User: A phenylalanine on one of the target's helices stands out at this site. The target is protein acetyllysine N-acetyltransferase from Gammaproteobacteria, paired with a 68-residue minibinder.

Target: MTHPDNRRLIIFTGAGISAESGVPTFRTGPDGLWHNHRIEDVCNIDTFEQNYDLVHEFYNARRTALQGVNPNPAHQAIADLQQQHGERVRLMTTNVDDLHERAGSPVVEHIHGNLLELVNLAEGEIQPIGYEAFDHAAHPPHFKPNVVFFGEVAPVYRDLFELMNSLSSDDLVLVVGSSESVVQFCLQAYQGSGGEAIILYVDPTETCPYDRMLGAGFKPYTEHFRMGAVEALSQGSDVRAWVEEWLQG

Starting binder: MKLELKFQGKKLSLDIDKLKASDVNYKYFKFFADVTKEERRKHADEMFEFFKKVMVSAYNLAKSKGEI

In silico complex, binder last:
């Protein structure tokens, strides 16, 4: 049924691939606070105006820290596949860093936005800022980090929905470094394809993220490779070999 | 806070304040488990509105609990 030219590779990446490059995690401590502030206070659209300075302090710290990290071999492998196979390889990510782009990925769809961009709310325009801290005190207070906040609807959700519902037996879905706790790529791909797509889950977690809810025996993926992205996409790995064979037919 | 879905005479109502983000996604999956690909395409706009509600709810829950 599958013709080699019709085959797609659909890649979804999460925080795990970025963590392997050393991207700092700005998570809350045991008390639910980030540097004595609730996460809700730094990424909530309803309180953005009241927390304007704090929001920019938070995102400036994250943005400038990206300058000190580099893409890893998994980013490079994905970029190489996209460059070799063109539109047959599609990449969507929940990550807000630029590591896929820096590795040479020609098209990266950011589900939750881009840390290196600001939205000028007065003009409705996206403005690149690179790795610089934004001097928010020197500008009118209508610049927002281009990252999806609590209370916002991500523009890319329509594209994600349409991709998931387009999946078929002509598709191999590779989910890499996702906790599957927020965007459940495996479950959505399984449902959208009617169980027909091949779904490879790459994450070092020992347990299936779906065990608690789906009960014994049901997994919304073909196979779980309990390893990190760099290992899984290295030359000679089973995952890398599967993906390359899939795209060549 | 409540998430309510209604489709073809079926109703799902969730008190999402008591759930994890993954639970919201799972309840959505189960609610639509018997809907075929053809039915999803036939009702694509309505299905997207449900998808959007679930995605926003799960994302907000995860952020409020420091999971992302």
């Amino acid at each position: 049924m599958t013709h080699p030219d019709n085959r797609r590779l659909i890649i979804f990446t999460g925080a795990g691939i970025s963590a392997e490059s050393g991207v700092p995690t700005f998570r809350t401590g045991p008390d639910g606070l980030w540097h004595n502030h609730r996460i809700e206070d730094v990424c909530n659209i309803d309180t953005f105006e009241q927390n304007y300075d704090l929001v920019h302090e938070f995102y400036n710290a994250r943005r400038t820290a990206l300058q000190g990290v580099n893409p890893n071999p998994a980013h490079q492998a994905i970029a190489d596949l996209q460059q070799q196979h063109g539109e047959r390889v599609r990449l969507m990510t929940t990550n807000v860093d630029d590591l896929h782009e820096r590795a040479g990925s020609p098209v990266v769809e950011h589900i939750h936005g881009n840390l290196l961009e600001l939205v000028n709310l007065a003009e409705g325009e996206i403005q690149p800022i690179g790795y610089e801290a934004f001097d928010h005190a020197a500008h009118p207070p209508h610049f927002k980090p281009n990252v999806v906040f609590f209370g916002e609807v991500a523009p890319v959700y329509r594209d994600l929905f349409e991709l998931m519902n387009s999946l078929s037996s002509d598709d191999l879905v590779l989910v890499v470094g996702s906790s599957e706790s927020v965007v459940q790529f495996c479950l959505q791909a399984y449902q959208g394809s009617g169980g027909e797509a091949i779904i490879l889950y790459v994450d070092p977690t020992e347990t299936c993220p779906y065990d608690r809810m789906l009960g014994a025996g049901f997994k919304p993926y073909t196979e779980h490779f309990r390893m990190g992205a760099v290992e899984a996409l290295s030359q000679g790995s089973d995952v890398r070999a599967w993906v390359e064979e899939w795209l060549q037919g | 806070m409540k998430l309510e879905l209604k489709f073809q005479g079926k109703k799902l109502s969730l008190d999402i304040d008591k759930l994890k983000a993954s639970d919201v996604n799972y309840k959505y999956f189960k609610f639509f488990a018997d809907v075929t690909k053809e039915e999803r395409r036939k009702h694509a706009d309505e299905m997207f509105e449900f998808f959007k509600k679930v995605m926003v709810s799960a994302y907000n829950l995860a952020k409020s609990k420091g999971e992302i």

How does the binder sit?

Expert: That phenylalanine, target F161, meets binder helix 3, which continues past target V153 and F150. Helix 1 lies near target Q191 and L214, and helix 2 near target N165. All structures and outcomes here are computed, so experiments could tell a different story.

User: In helix 3, binder F51 rests against target Y157, L160, F161 and Q188, while binder N60 touches target F150 and hydrogen-bonds to the G151 backbone. Does F51L/N60S favour or disfavour binding?

Expert: It is predicted to disfavour binding strongly. L51 keeps only F161, and S60 just grazes G151. Both smaller side chains probably leave gaps, though their effects cannot be separated. The starting design remains the running best.

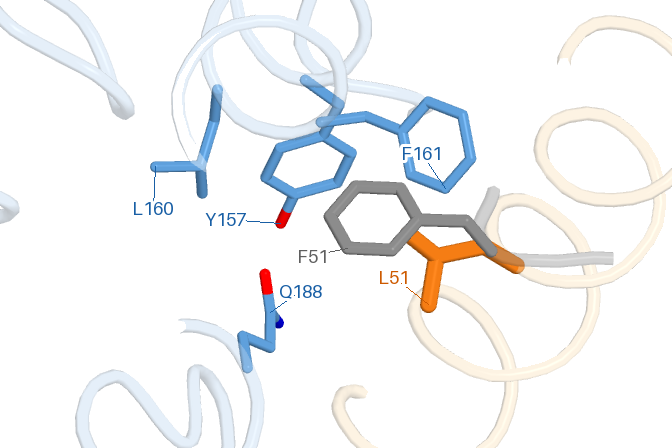
F51L near target Y157, L160, F161 and Q188, with the old side chain gray, the new one orange and target residues blue. In every panel, a dashed line is a polar contact in that particular model; the text counts only contacts that most of the models share.

User: Binder D45, also in helix 3, forms a salt bridge with target R158. How should D45E rank against the running best?

Expert: Far below it in predicted binding, so D45 stays. The candidate has no reliable placement on the target. Since the charge is unchanged, the extra methylene may spoil the bridge's geometry, but no contacts can confirm that.

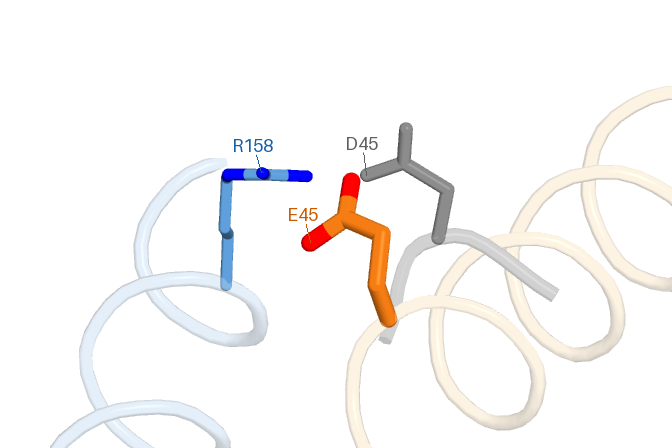
D45E beside target R158.

User: Binder F48 lies against target Y157, R158 and F161. Does F48R improve or worsen binding?

Expert: It greatly worsens predicted binding and is dropped. Arginine gains a salt bridge with target E162, but loses Y157 and brings positive charge close to R158. Binder D45's bridge also disappears. Repulsion and lost aromatic packing probably outweigh the new pairing.

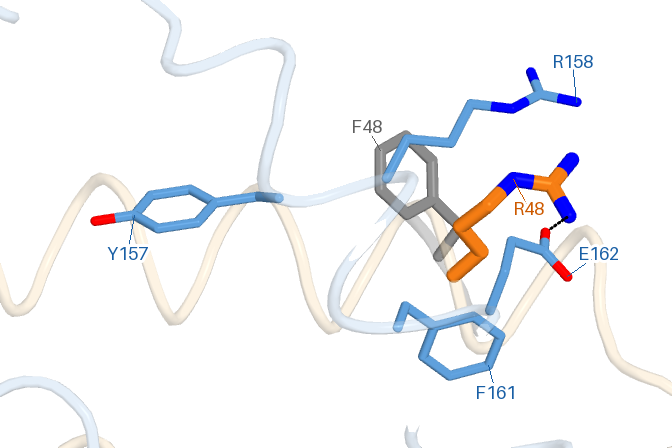
F48R among target Y157, R158, F161 and E162.

User: Binder I68, in the terminal loop, touches target V182. Does I68V favour or disfavour binding?

Expert: Neither, by the prediction. Valine still reaches V182, suggesting that isoleucine's extra carbon adds little. I68 stays.

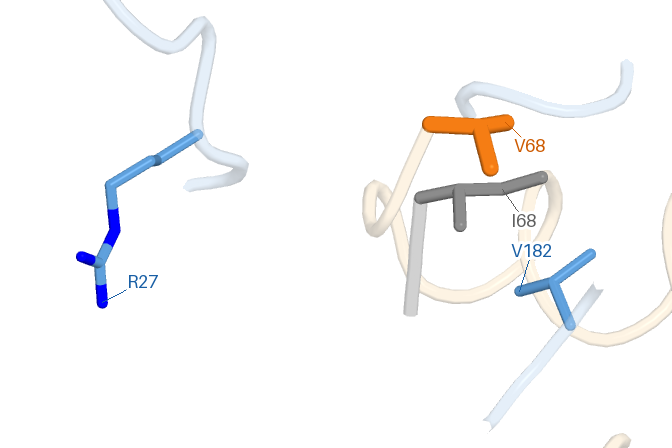
I68V near target R27 and V182.

User: Where does F51Y rank, changing the binder ring that meets target Y157, L160, F161 and Q188?

Expert: Above the running best in predicted binding, and it takes over. Tyrosine loses L160 but keeps the other contacts and hydrogen-bonds to Q188. It likely suits this spot by preserving aromatic packing while offering a hydroxyl to the neighbouring amide.

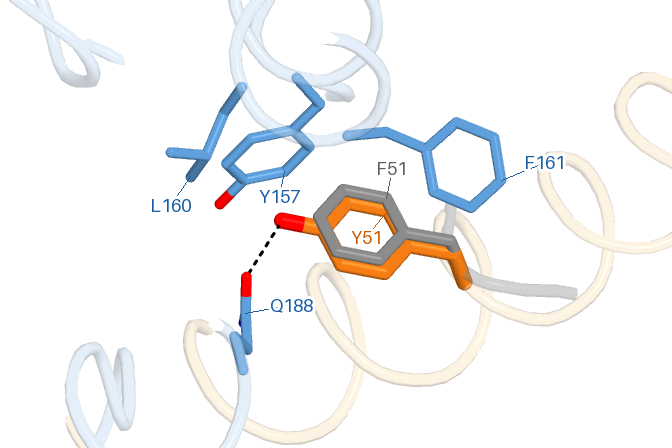
F51Y among target Y157, L160, F161 and Q188.

User: With Y51 in place, does I68V, at the contact with target V182, improve or worsen binding?

Expert: It looks neutral in the prediction and is not adopted. Valine now only brushes V182, so that contact seems to matter little.

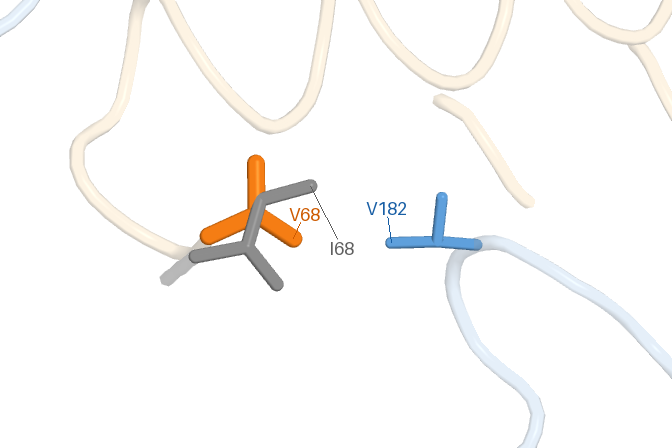
I68V beside target V182.

User: Binder K52 in helix 3 leans on target V153. Does K52L favour or disfavour binding?

Expert: It disfavours predicted binding, so K52 stays. Leucine keeps V153 and adds target Y157, which leaves the decline unexplained by contacts. Lysine may be better suited to partial exposure, with its chain touching valine and its charge in water.

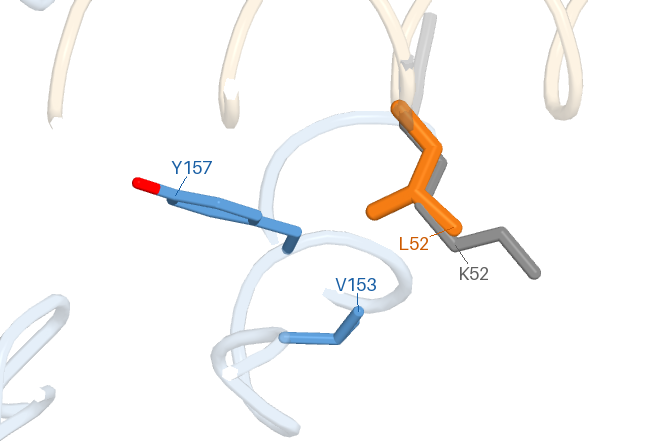
K52L near target V153 and Y157.

User: Binder K30 in helix 1 has no steady target contact, and K37 in helix 2 hydrogen-bonds to the target L167 backbone. How should K30F/K37R rank?

Expert: Far below the running best in predicted binding, and both lysines stay. The complex has no dependable arrangement, so neither contacts nor individual blame can be assigned.

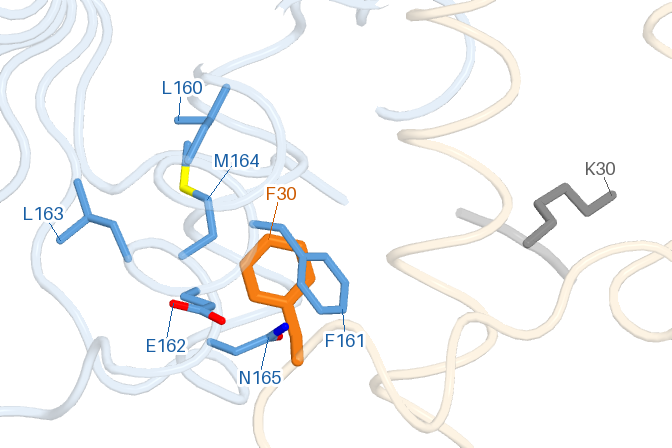
K30F, with the variant overlaid on the earlier design's pose, alongside target residues L160 to N165.

User: Binder M47 in helix 3 touches target F161, and N60 meets target F150 and the G151 backbone. Does M47Y/N60D improve or worsen binding?

Expert: It worsens predicted binding and is set aside. Both new residues keep those contacts, so the cause is unclear. Placing aspartate's charge beside F150 could be costly, but this pair cannot establish that.

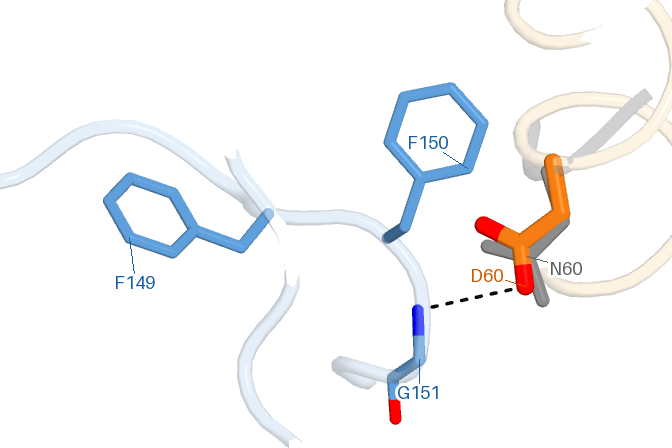
N60D near target F149, F150 and G151.

User: Binder M47 meets target F161, while K63, late in helix 3, touches target C43 and F150. Does M47Y/K63L favour or disfavour binding?

Expert: It favours predicted binding and becomes the running best. Y47 lies against F161, and L63 keeps F150 while losing C43. An aromatic ring and an uncharged aliphatic chain plausibly suit these phenylalanines, though neither mutation earns the credit alone. Because M47Y is shared with the previous candidate, suspicion there leans toward N60D.

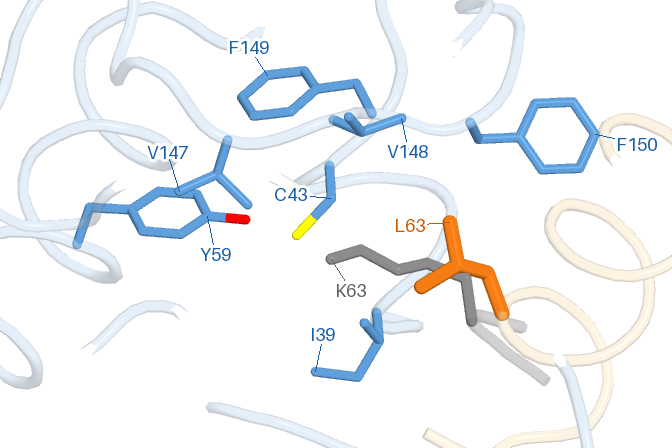
K63L near target I39, C43, F149 and F150.

User: Binder E67, in the terminal loop, skims target R27 and S181. Where does E67N rank?

Expert: Below the running best in predicted binding, so E67 stays. Asparagine finds no lasting partner. Glutamate's reach or its charge near R27 may help, although such faint contacts make that tentative.

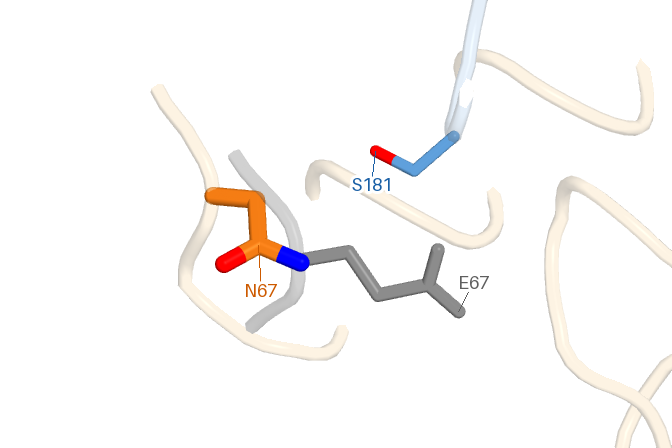
E67N near target S181.

User: Does N60M, at the binder's contact with target F150 and the G151 backbone, improve or worsen binding?

Expert: It worsens predicted binding, and N60 remains. Methionine keeps F150 but loses the hydrogen bond. The aspartate candidate keeps that bond and also falls behind, so a neutral amide may fit best, though only methionine is tried alone.

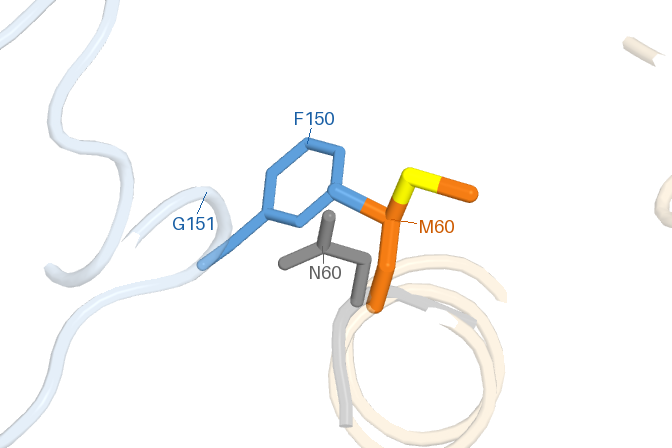
N60M beside target F150 and G151.

User: Binder F29 in helix 1 nestles against target L187, Q191 and L214, and its backbone hydrogen-bonds to Q191. Binder F48 covers target Y157, R158 and F161. Does F29N/F48V favour or disfavour binding?

Expert: It strongly disfavours predicted binding and is discarded. N29 retains only L187, and V48 loses Y157, as R48 does. Removing both rings probably strips away much nonpolar packing, with each mutation's share unknown.

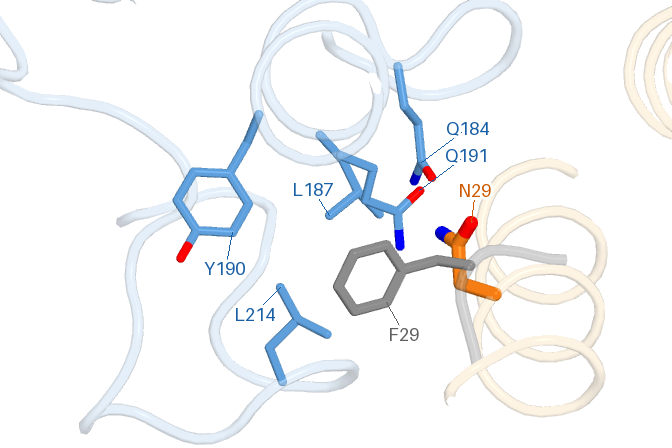
F29N among target L187, Y190, Q191 and L214.

User: Binder Y26 in helix 1 rests on target M213 and L214 and hydrogen-bonds to the M213 backbone. How should Y26Q rank?

Expert: Above the running best in predicted binding, so it is carried forward. Glutamine hydrogen-bonds to the backbones of target P209, M213 and L214, and adds contact with Y210. Its flexible amide can both donate and accept hydrogen bonds, which probably suits this loop better than a rigid phenol.

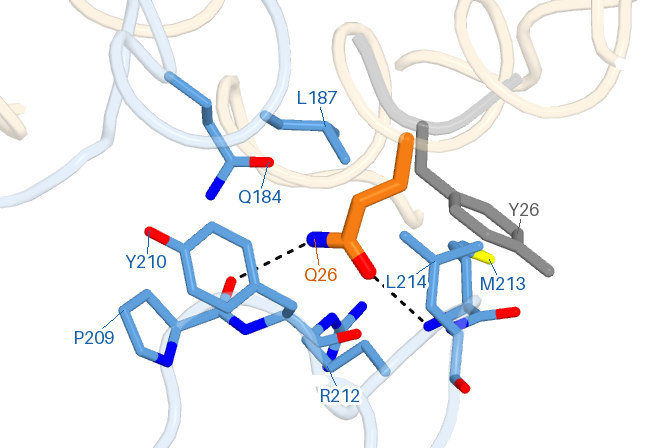
Y26Q near target P209, Y210, M213 and L214.

User: In helix 2, binder K37 bonds to the target L167 backbone and touches S193, while binder R41 grazes target N165 and S166. Does K37R/R41K improve or worsen binding?

Expert: Neither; predicted binding is about level, and the pair is not kept. R37 bonds to the target G192 and S193 backbones instead, and K41 still grazes N165. Both charges are preserved, and one set of bonds apparently replaces another. This tolerance hints, without proof, that K30F drives the earlier K30F/K37R decline.

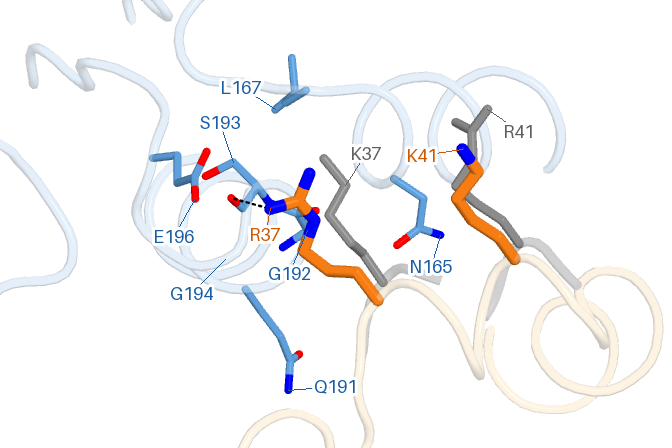
K37R/R41K near target N165, L167, G192 and S193.

User: Which design is best overall?

Expert: The one carrying Y26Q/M47Y/F51Y/K63L. Its predicted binding is far better than the start's, and its modelled interface is confident.

Final binder: MKLELKFQGKKLSLDIDKLKASDVNQKYFKFFADVTKEERRKHADEYFEFYKKVMVSAYNLALSKGEI

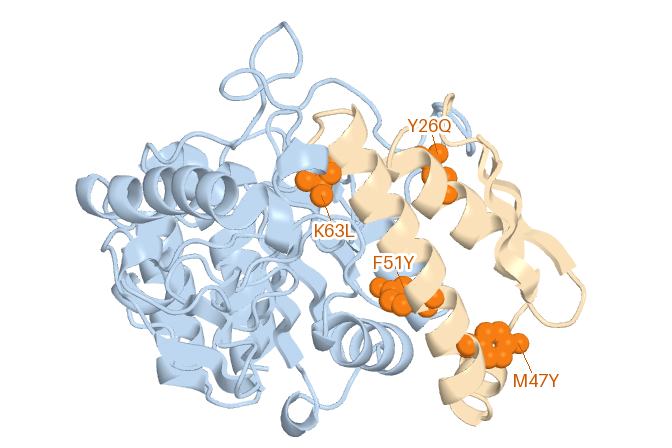
The whole final complex, with the target pale blue, the binder pale orange and side chains differing from the start as orange spheres.

User: What does this target want from a binder?

Expert: The predictions favour aromatics around target Y157 and F161: phenylalanine at binder position 48, and tyrosine at 51, where it also bonds to target Q188. They favour aspartate at 45 facing target R158, glutamine at 26 for the backbone around target M213, and asparagine at 60 for target G151. Binder Y47 and L63 are supported as a pair, and F29, against target L187 and L214, looks worth keeping, though it is never changed alone.

The predictions argue against lengthening binder D45, putting positive charge at 48, shrinking the rings at 29, 48 and 51, or replacing K52 with leucine or E67 with asparagine. K30F also warrants caution. Conservative swaps at 68, or at 37 and 41 together, make little computed difference.